Researcher: The binder covers a surface where the target's helices and strands present hydrophobic side chains beside a long loop and some acidic residues. The target is an antibiotic biosynthesis monooxygenase from Alphaproteobacteria, possibly one domain of it.

Target sequence: MLIIAGHFKVPPTRRQAFVDAHADLVERARAYPGCLDLSISEDPFDQSRVNMVELWESEAVLNAWRKISNPPKTGIELQDEHVQKHLISHSGPPF

Starting minibinder, 76 residues: SPEFAETQIALYDFYAARGRTEEARAKLDAVLASVANERQQIRYGGAGSEELAQRKLKRLDREREVARRGLKKLAQ

Structure prediction before any mutation:
């Protein structure tokens, strides 16, 4: 199981268009067998910030998805990227 | 692609040398947009291997630096 999570920045005036352009990618990923979650969202406190998380059952599932993901071509440069992949050995209920 | 960026940078040089500043700027903007799009392709579509991804990202960083430097020069 793995998590890809973090944030990056885009120009504040282009952020909504950037996030909206990923709607098809998010919908298709969430329906893909072995995608446990995917979100790309505007940060409510920093107008330039976009938050993201991806949760995948395995590296093999993620690699298969990536072959067909077809991400949007926004032309918007990302700044201050702080995104990492975490390999996790255990997951379960938060309580 | 490397070929696309090479072509746009050559056109930038051509237009800049002839004082056609807005046309020169448009070529560098095209490089930056292409770099941004290819980075997103790598993020969500991968590159086949981690090693190949890193090589592509290094090339994209060089292309971005060339374009940013050229835009700064045009603004002077």
């Amino acid at each position: 199981m793995l998590i890809i999570a973090g944030h990056f920045k885009v120009p504040p005036t282009r952020r909504q268009a950037f996030v909206d352009a990923h709607a098809d990618l998010v919908e298709r990923a969430r329906a893909y067998p072995g995608c446990l979650d995917l979100s790309i969202s505007e940060d409510p406190f920093d107008q330039s910030r976009v938050n993201m998380v991806e949760l995948w059952e395995s590296e093999a599932v993620l690699n298969a998805w990536r072959k067909i993901s077809n991400p949007p071509k926004t032309g918007i440069e990302l700044q201050d990227e702080h995104v990492q992949k975490h390999l996790i050995s255990h997951s379960g209920p938060p309580f | 692609s490397p070929e696309f960026a090479e072509t746009q940078i050559a056109l930038y040089d051509f237009y800049a040398a002839r004082g056609r500043t807005e046309e020169a700027r448009a070529k560098l903007d095209a490089v930056l947009a292409s770099v941004a799009n290819e980075r997103q392709q790598i993020r969500y579509g991968g590159a086949g291997s981690e090693e190949l991804a890193q090589r592509k990202l290094k090339r994209l960083d060089r292309e971005r630096e060339v374009a940013r430097r050229g835009l700064k020069k045009l603004a002077q």

How do they meet?

Modeller: The structures and outcomes here all come from computational predictions of the interface, not from measurement. The binder's second helix lies against the target, with Ala36, Asn37 and Gln41 along the loop and Gln40 and Tyr44 reaching hydrophobic residues. Its Arg39 and Arg43 form salt bridges with target Glu81, while Arg64 and Arg68 on the third helix pair with target Glu77.

Researcher: Call the best design so far the parent sequence. What happens when binder Asn37 goes to Ser?

Modeller: The substitution is computed to be unfavorable. Asn37 rests against target Lys73 and hydrogen-bonds to the loop backbone at Thr74 and Gly75. Serine may be too short to do the same, though the variant has no reliable pose to confirm this.

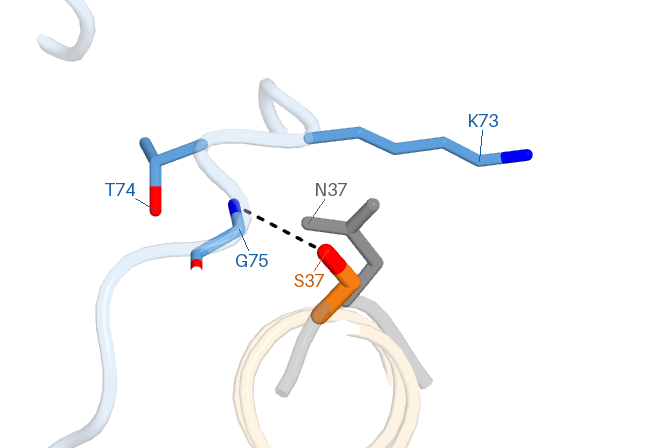
Binder Asn37 to Ser, with the old side chain gray, the new one orange, and target Lys73, Thr74 and Gly75 blue. Each close-up shows one of several predicted models, with close polar atoms joined by dashes; the description keeps to bonds found in a majority of the models.

Researcher: What about Asn37 to Pro together with Tyr44 to Asp?

Modeller: That comes out behind in the prediction, with the binder's placement uncertain. Tyr44 normally lies among target His22, Leu25, Ile40 and Pro71. Aspartate would bring a charge into that largely nonpolar pocket, and proline lacks asparagine's side-chain amide, so either could be responsible.

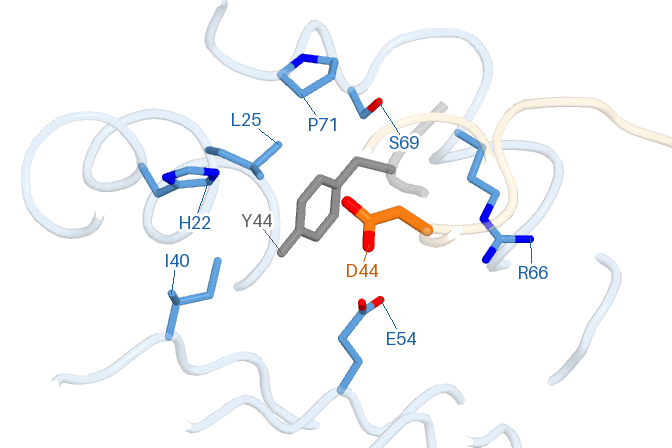
Binder Tyr44 to Asp, laid onto the earlier design's pose, with target His22, Leu25, Ile40 and Pro71.

Researcher: And Tyr44 to Phe?

Modeller: The modelled interface improves, and this becomes the parent sequence. Phenylalanine keeps the ring's contacts and the backbone hydrogen bond to target Ser69, and adds target Met52. The pocket probably suits a ring without the polar hydroxyl. Nearby, binder Gln40 loses its hydrogen bond to target His22 and gains contact with target Leu78.

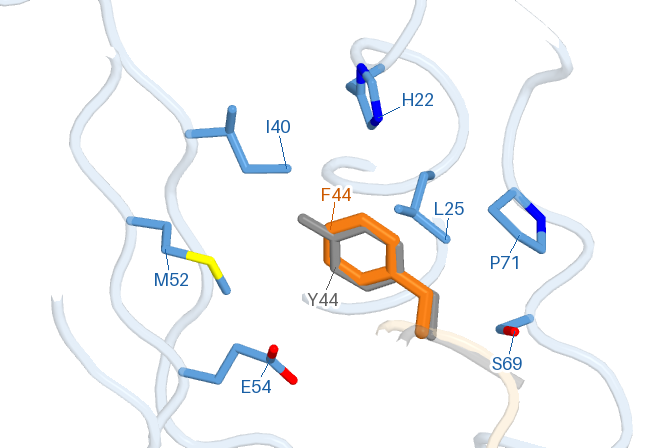
Binder Tyr44 to Phe among target His22, Leu25, Ile40, Met52 and Pro71.

Researcher: How does Asn37 to Lys fare?

Modeller: Predicted affinity decreases sharply, and no dependable pose emerges. A long, charged side chain is presumably a poor replacement for the compact amide that bonds to the target's loop backbone.

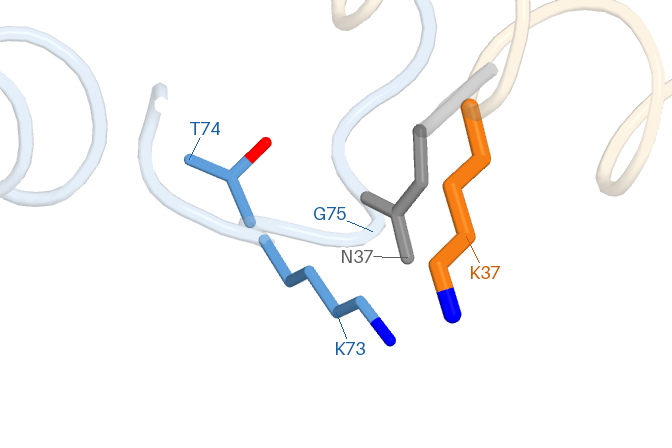
Binder Asn37 to Lys beside target Lys73, Thr74 and Gly75.

Researcher: Suppose Asn37 goes to Met and Gly45 to Pro.

Modeller: The variant scores far below the parent sequence and cannot be placed with confidence. Methionine cannot reproduce asparagine's hydrogen bonds. Binder Gly45 only grazes target Arg66 and Ser69, but proline there could distort the second helix. This trial does not separate those effects.

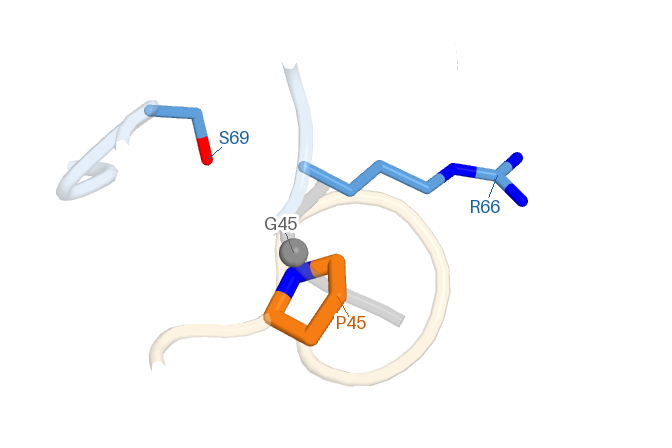
Binder Gly45 to Pro near target Arg66 and Ser69.

Researcher: What does Asn37 to Val do?

Modeller: The modelled interface deteriorates. Valine still touches target Lys73, but the hydrogen bonds to target Thr74 and Gly75 disappear, suggesting that packing alone is insufficient here. Binder Arg64 also loses its salt bridge to target Glu77, although binder Gln40 regains its bond to target His22.

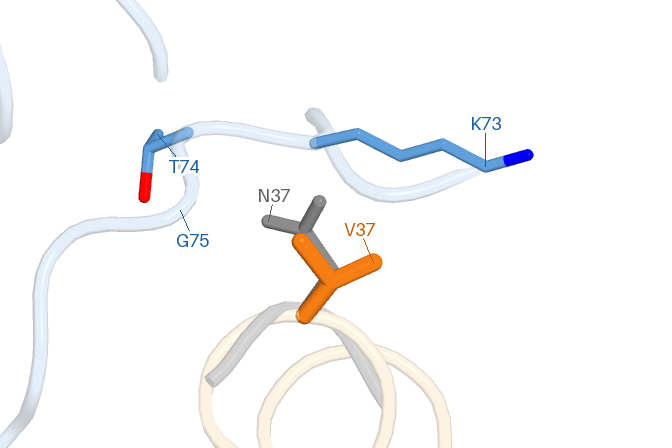
Binder Asn37 to Val with target Lys73, Thr74 and Gly75.

Researcher: And Ala33 to Thr, earlier in the second helix?

Modeller: Predicted affinity is essentially unchanged, so the parent sequence keeps alanine. Either residue only brushes target Gly75, which may be why the swap matters little. The bond from binder Gln40 to target His22 returns without evident benefit.

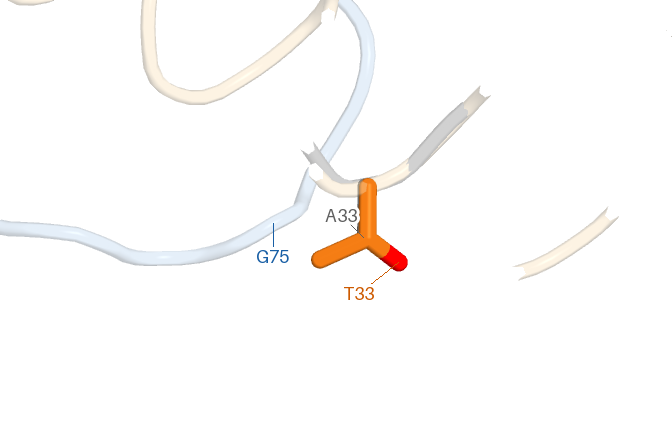
Binder Ala33 to Thr near target Gly75.

Researcher: What comes of Phe44 to Met?

Modeller: It scores about level with the parent sequence, and Phe44 stays. Methionine retains target Leu25, Pro71 and the backbone bond to Ser69, but gives up target His22, Ile40 and Met52. The binder also shifts: its Asn37 leaves target Lys73 and Thr74 and bonds to the backbone of Ile76, its Ala36 moves from target Glu77 to Leu78, and its Ala33 meets Glu77. These new contacts may offset the losses.

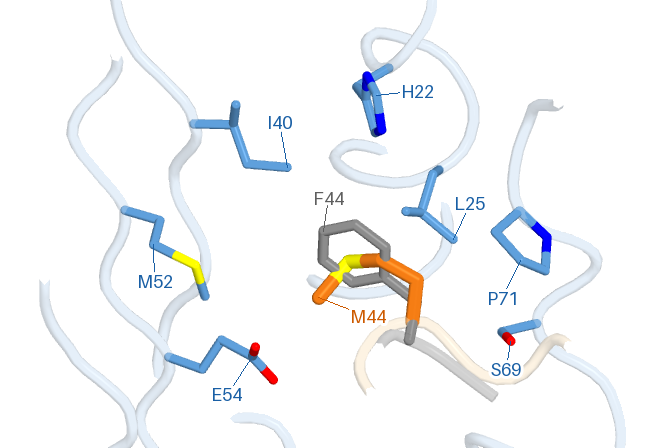
Binder Phe44 to Met among target His22, Leu25, Ile40, Met52 and Pro71.

Researcher: And Phe44 to Val?

Modeller: That is computed to be strongly unfavorable, with no trustworthy pose. Valine is hydrophobic, but it is short and branches next to the backbone, so it probably cannot reach into the pocket as phenylalanine or methionine does.

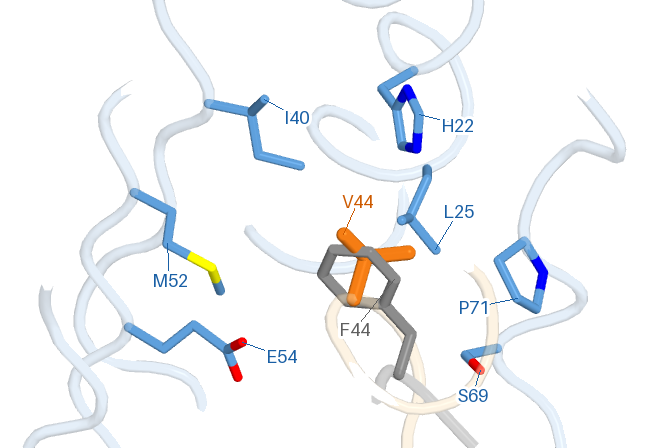
Binder Phe44 to Val with target His22, Leu25, Ile40, Met52 and Pro71.

Researcher: On the binder's third helix, what about Glu50 to Ser with Arg64 to Asp?

Modeller: Together they score below the parent sequence. Position 50 has no consistent target contact before or after. Asp64 replaces a salt bridge with a negative charge near target Glu77, so repulsion is plausible, though neither substitution is isolated. Binder Arg39 also loses its salt bridge to target Glu81, and binder Phe44 leaves target His22, while binder Gln40 trades target Leu78 for a bond to His22.

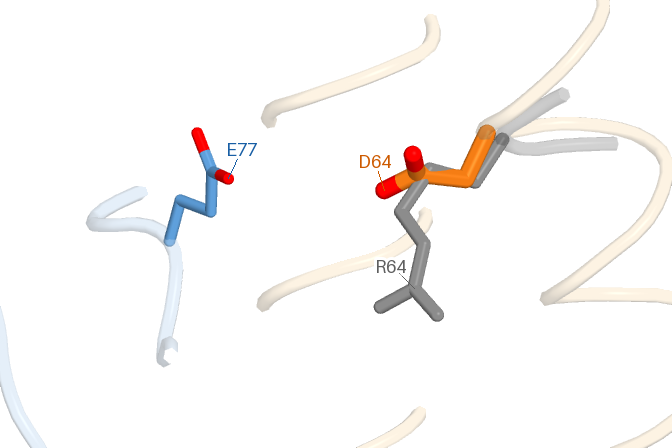
Binder Arg64 to Asp beside target Glu77.

Researcher: Back on the second helix, how does Ala36 to Val do?

Modeller: It comes out far behind in the prediction. Ala36 sits against target Gly75 and Glu77, where there may be room for little more than a methyl group. Crowding remains an inference, because the variant's pose is unresolved.

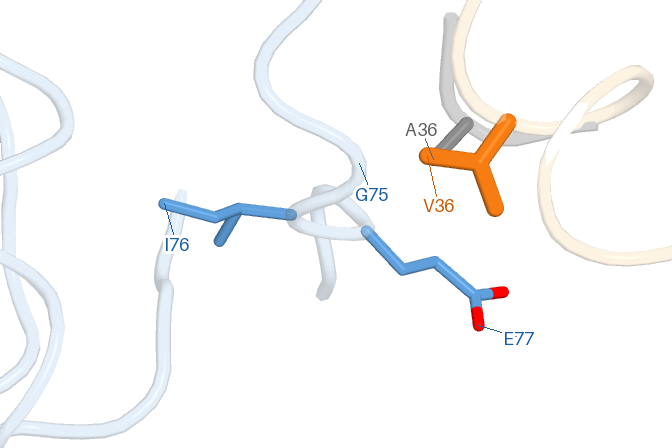
Binder Ala36 to Val with target Gly75, Ile76 and Glu77.

Researcher: What happens with Gln40 to Met and Gly45 to Ala?

Modeller: Predicted affinity increases, and both enter the parent sequence. Where Gln40 touches target Leu78, Met40 also reaches target Phe8 and Phe18, which suit a flexible nonpolar chain. Ala45 gains contact with target Pro71, and alanine generally favors a helix more than glycine does. Either or both could contribute. Binder Arg43 and Phe44 pick up target Val83 and Glu54 respectively, while binder Arg64 loses its salt bridge to target Glu77.

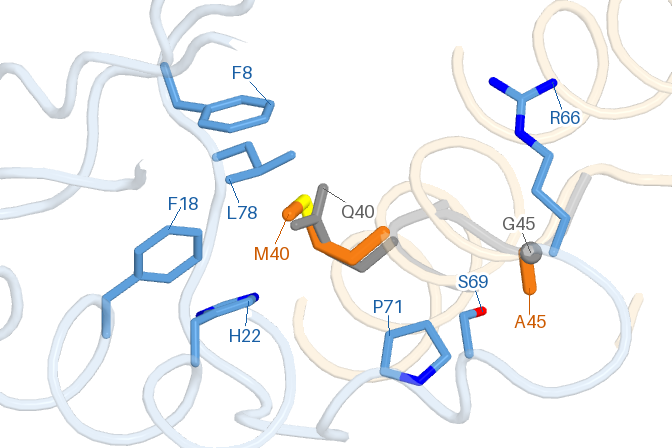
Binder Gln40 to Met and Gly45 to Ala with target Phe8, Phe18, Pro71 and Leu78.

Researcher: What about Asn37 to Gln?

Modeller: This scores below the parent sequence. Glutamine keeps the contact with target Lys73 but loses the bonds to the loop backbone, probably because its extra methylene misplaces the amide. Gains elsewhere do not compensate: binder Leu32 meets target Glu77, binder Ala36 meets target Leu78, and binder Arg68 bonds to the backbone of target Gln79.

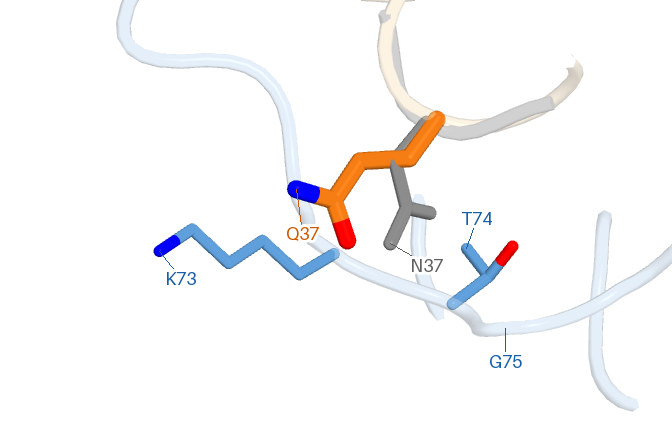
Binder Asn37 to Gln beside target Lys73, Thr74 and Gly75.

Researcher: And Arg43 to Gln?

Modeller: The modelled interface improves greatly, and Gln43 joins the parent sequence. Arg43 lies against target Phe8 and Val83 and forms a salt bridge with Glu81. Glutamine keeps Phe8, gives up the others and reaches target Met52. Binder Arg64 now pairs with target Glu81 and bonds to the backbone of Leu78, while binder Arg39 also rests against that glutamate. A smaller, neutral residue may fit this hydrophobic edge better and leave Glu81 to other arginines.

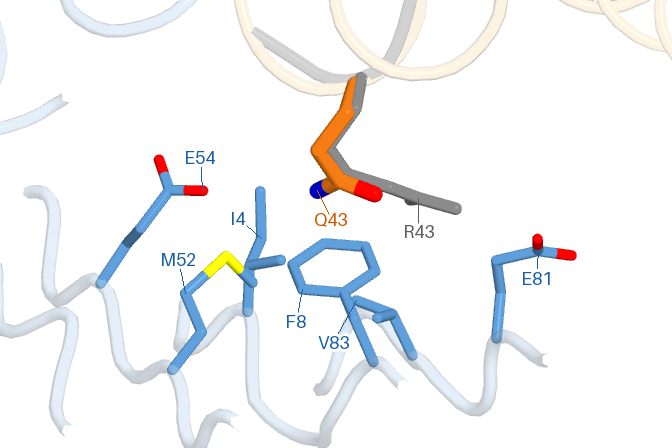
Binder Arg43 to Gln among target Phe8, Met52, Glu81 and Val83.

Researcher: What do Met40 to Ile and Phe44 to Ile do together?

Modeller: Predicted affinity decreases steeply. At binder position 40, isoleucine keeps target Phe8, Phe18 and Leu78. At 44 it loses the ring's packing, and the backbone hydrogen bond moves from target Ser69 to Arg66. That points to position 44, in keeping with the valine trial there, but does not prove it. Binder Gln43 also loses target Met52, and binder Arg39 and Arg64 lose contacts with target Leu78.

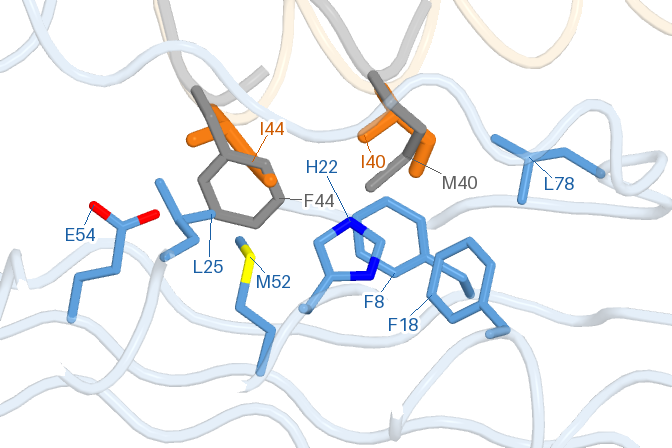
Binder Met40 to Ile and Phe44 to Ile with target Phe8, Phe18, His22, Leu25, Met52 and Leu78.

Researcher: How does Arg64 to Asn compare?

Modeller: It is computed to be unfavorable. The salt bridge to target Glu81 and the bond to the Leu78 backbone vanish, and asparagine finds no lasting partner. Binder Arg39 also loses its packing against target Glu81, and binder Arg68 its bond to target Gln79.

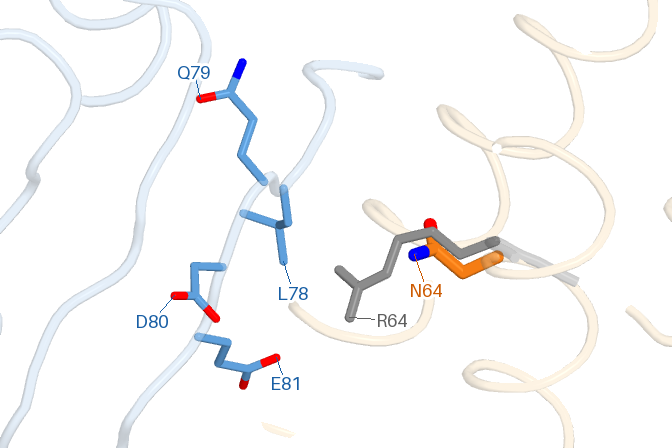
Binder Arg64 to Asn near target Leu78, Gln79, Asp80 and Glu81.

Researcher: And Arg64 to Gln?

Modeller: Glutamine comes out behind in the prediction, with the same contacts lost. It is longer than asparagine yet still fails to engage the target, which suggests that this position needs arginine's reach, its charge, or both.

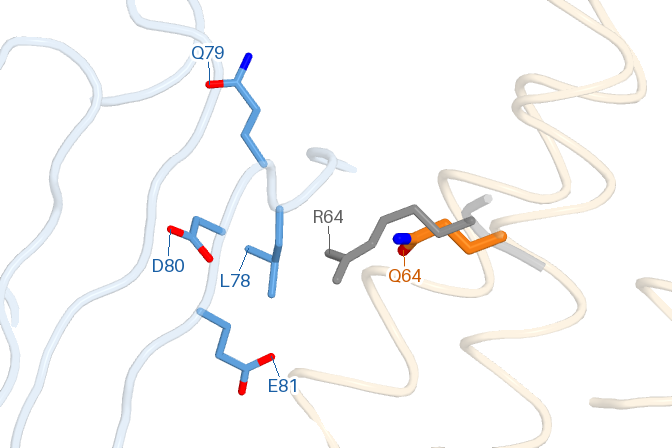
Binder Arg64 to Gln near target Leu78, Gln79, Asp80 and Glu81.

Researcher: Which design is best overall?

Modeller: The one carrying Gln40 to Met, Arg43 to Gln, Tyr44 to Phe and Gly45 to Ala. It scores far above the start, with a confidently predicted interface, although whether it really binds is unknown.

Final sequence: SPEFAETQIALYDFYAARGRTEEARAKLDAVLASVANERMQIQFAGAGSEELAQRKLKRLDREREVARRGLKKLAQ

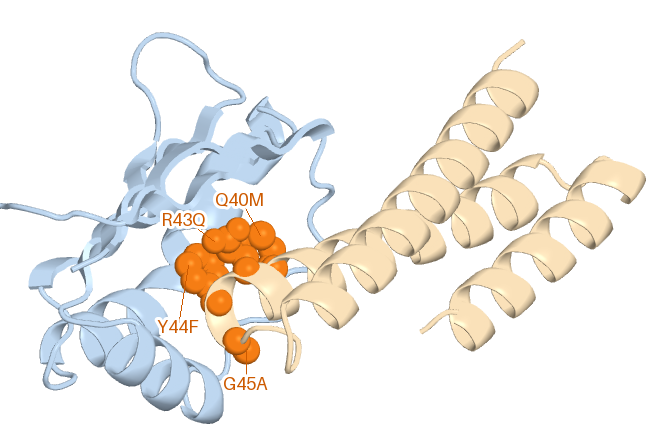
The whole final complex, with the target pale blue, the binder pale orange, and side chains that differ from the start as orange spheres.

Researcher: What does this target want from a binder?

Modeller: The predictions favor a helix that fills the hydrophobic surface while fitting closely against the loop. At binder position 44 they favor phenylalanine, reaching target Leu25, Ile40, Met52 and Pro71, with methionine about as good. Beside it they favor neutral Gln43 over arginine, and Met40 and Ala45 as a pair. Along the loop they favor a small Ala36 and the amide of Asn37, whose bonds to the target backbone no tested replacement is seen to reproduce. From the third helix, they favor Arg64 reaching the acidic stretch around target Glu81.

They argue against replacing Asn37, adding branched bulk at 36, putting a beta-branched residue such as valine at 44, or using a shorter neutral amide at 64. Prolines in the contact helix and aspartate at 44 or 64 also look unfavorable, though that evidence comes only from combined substitutions.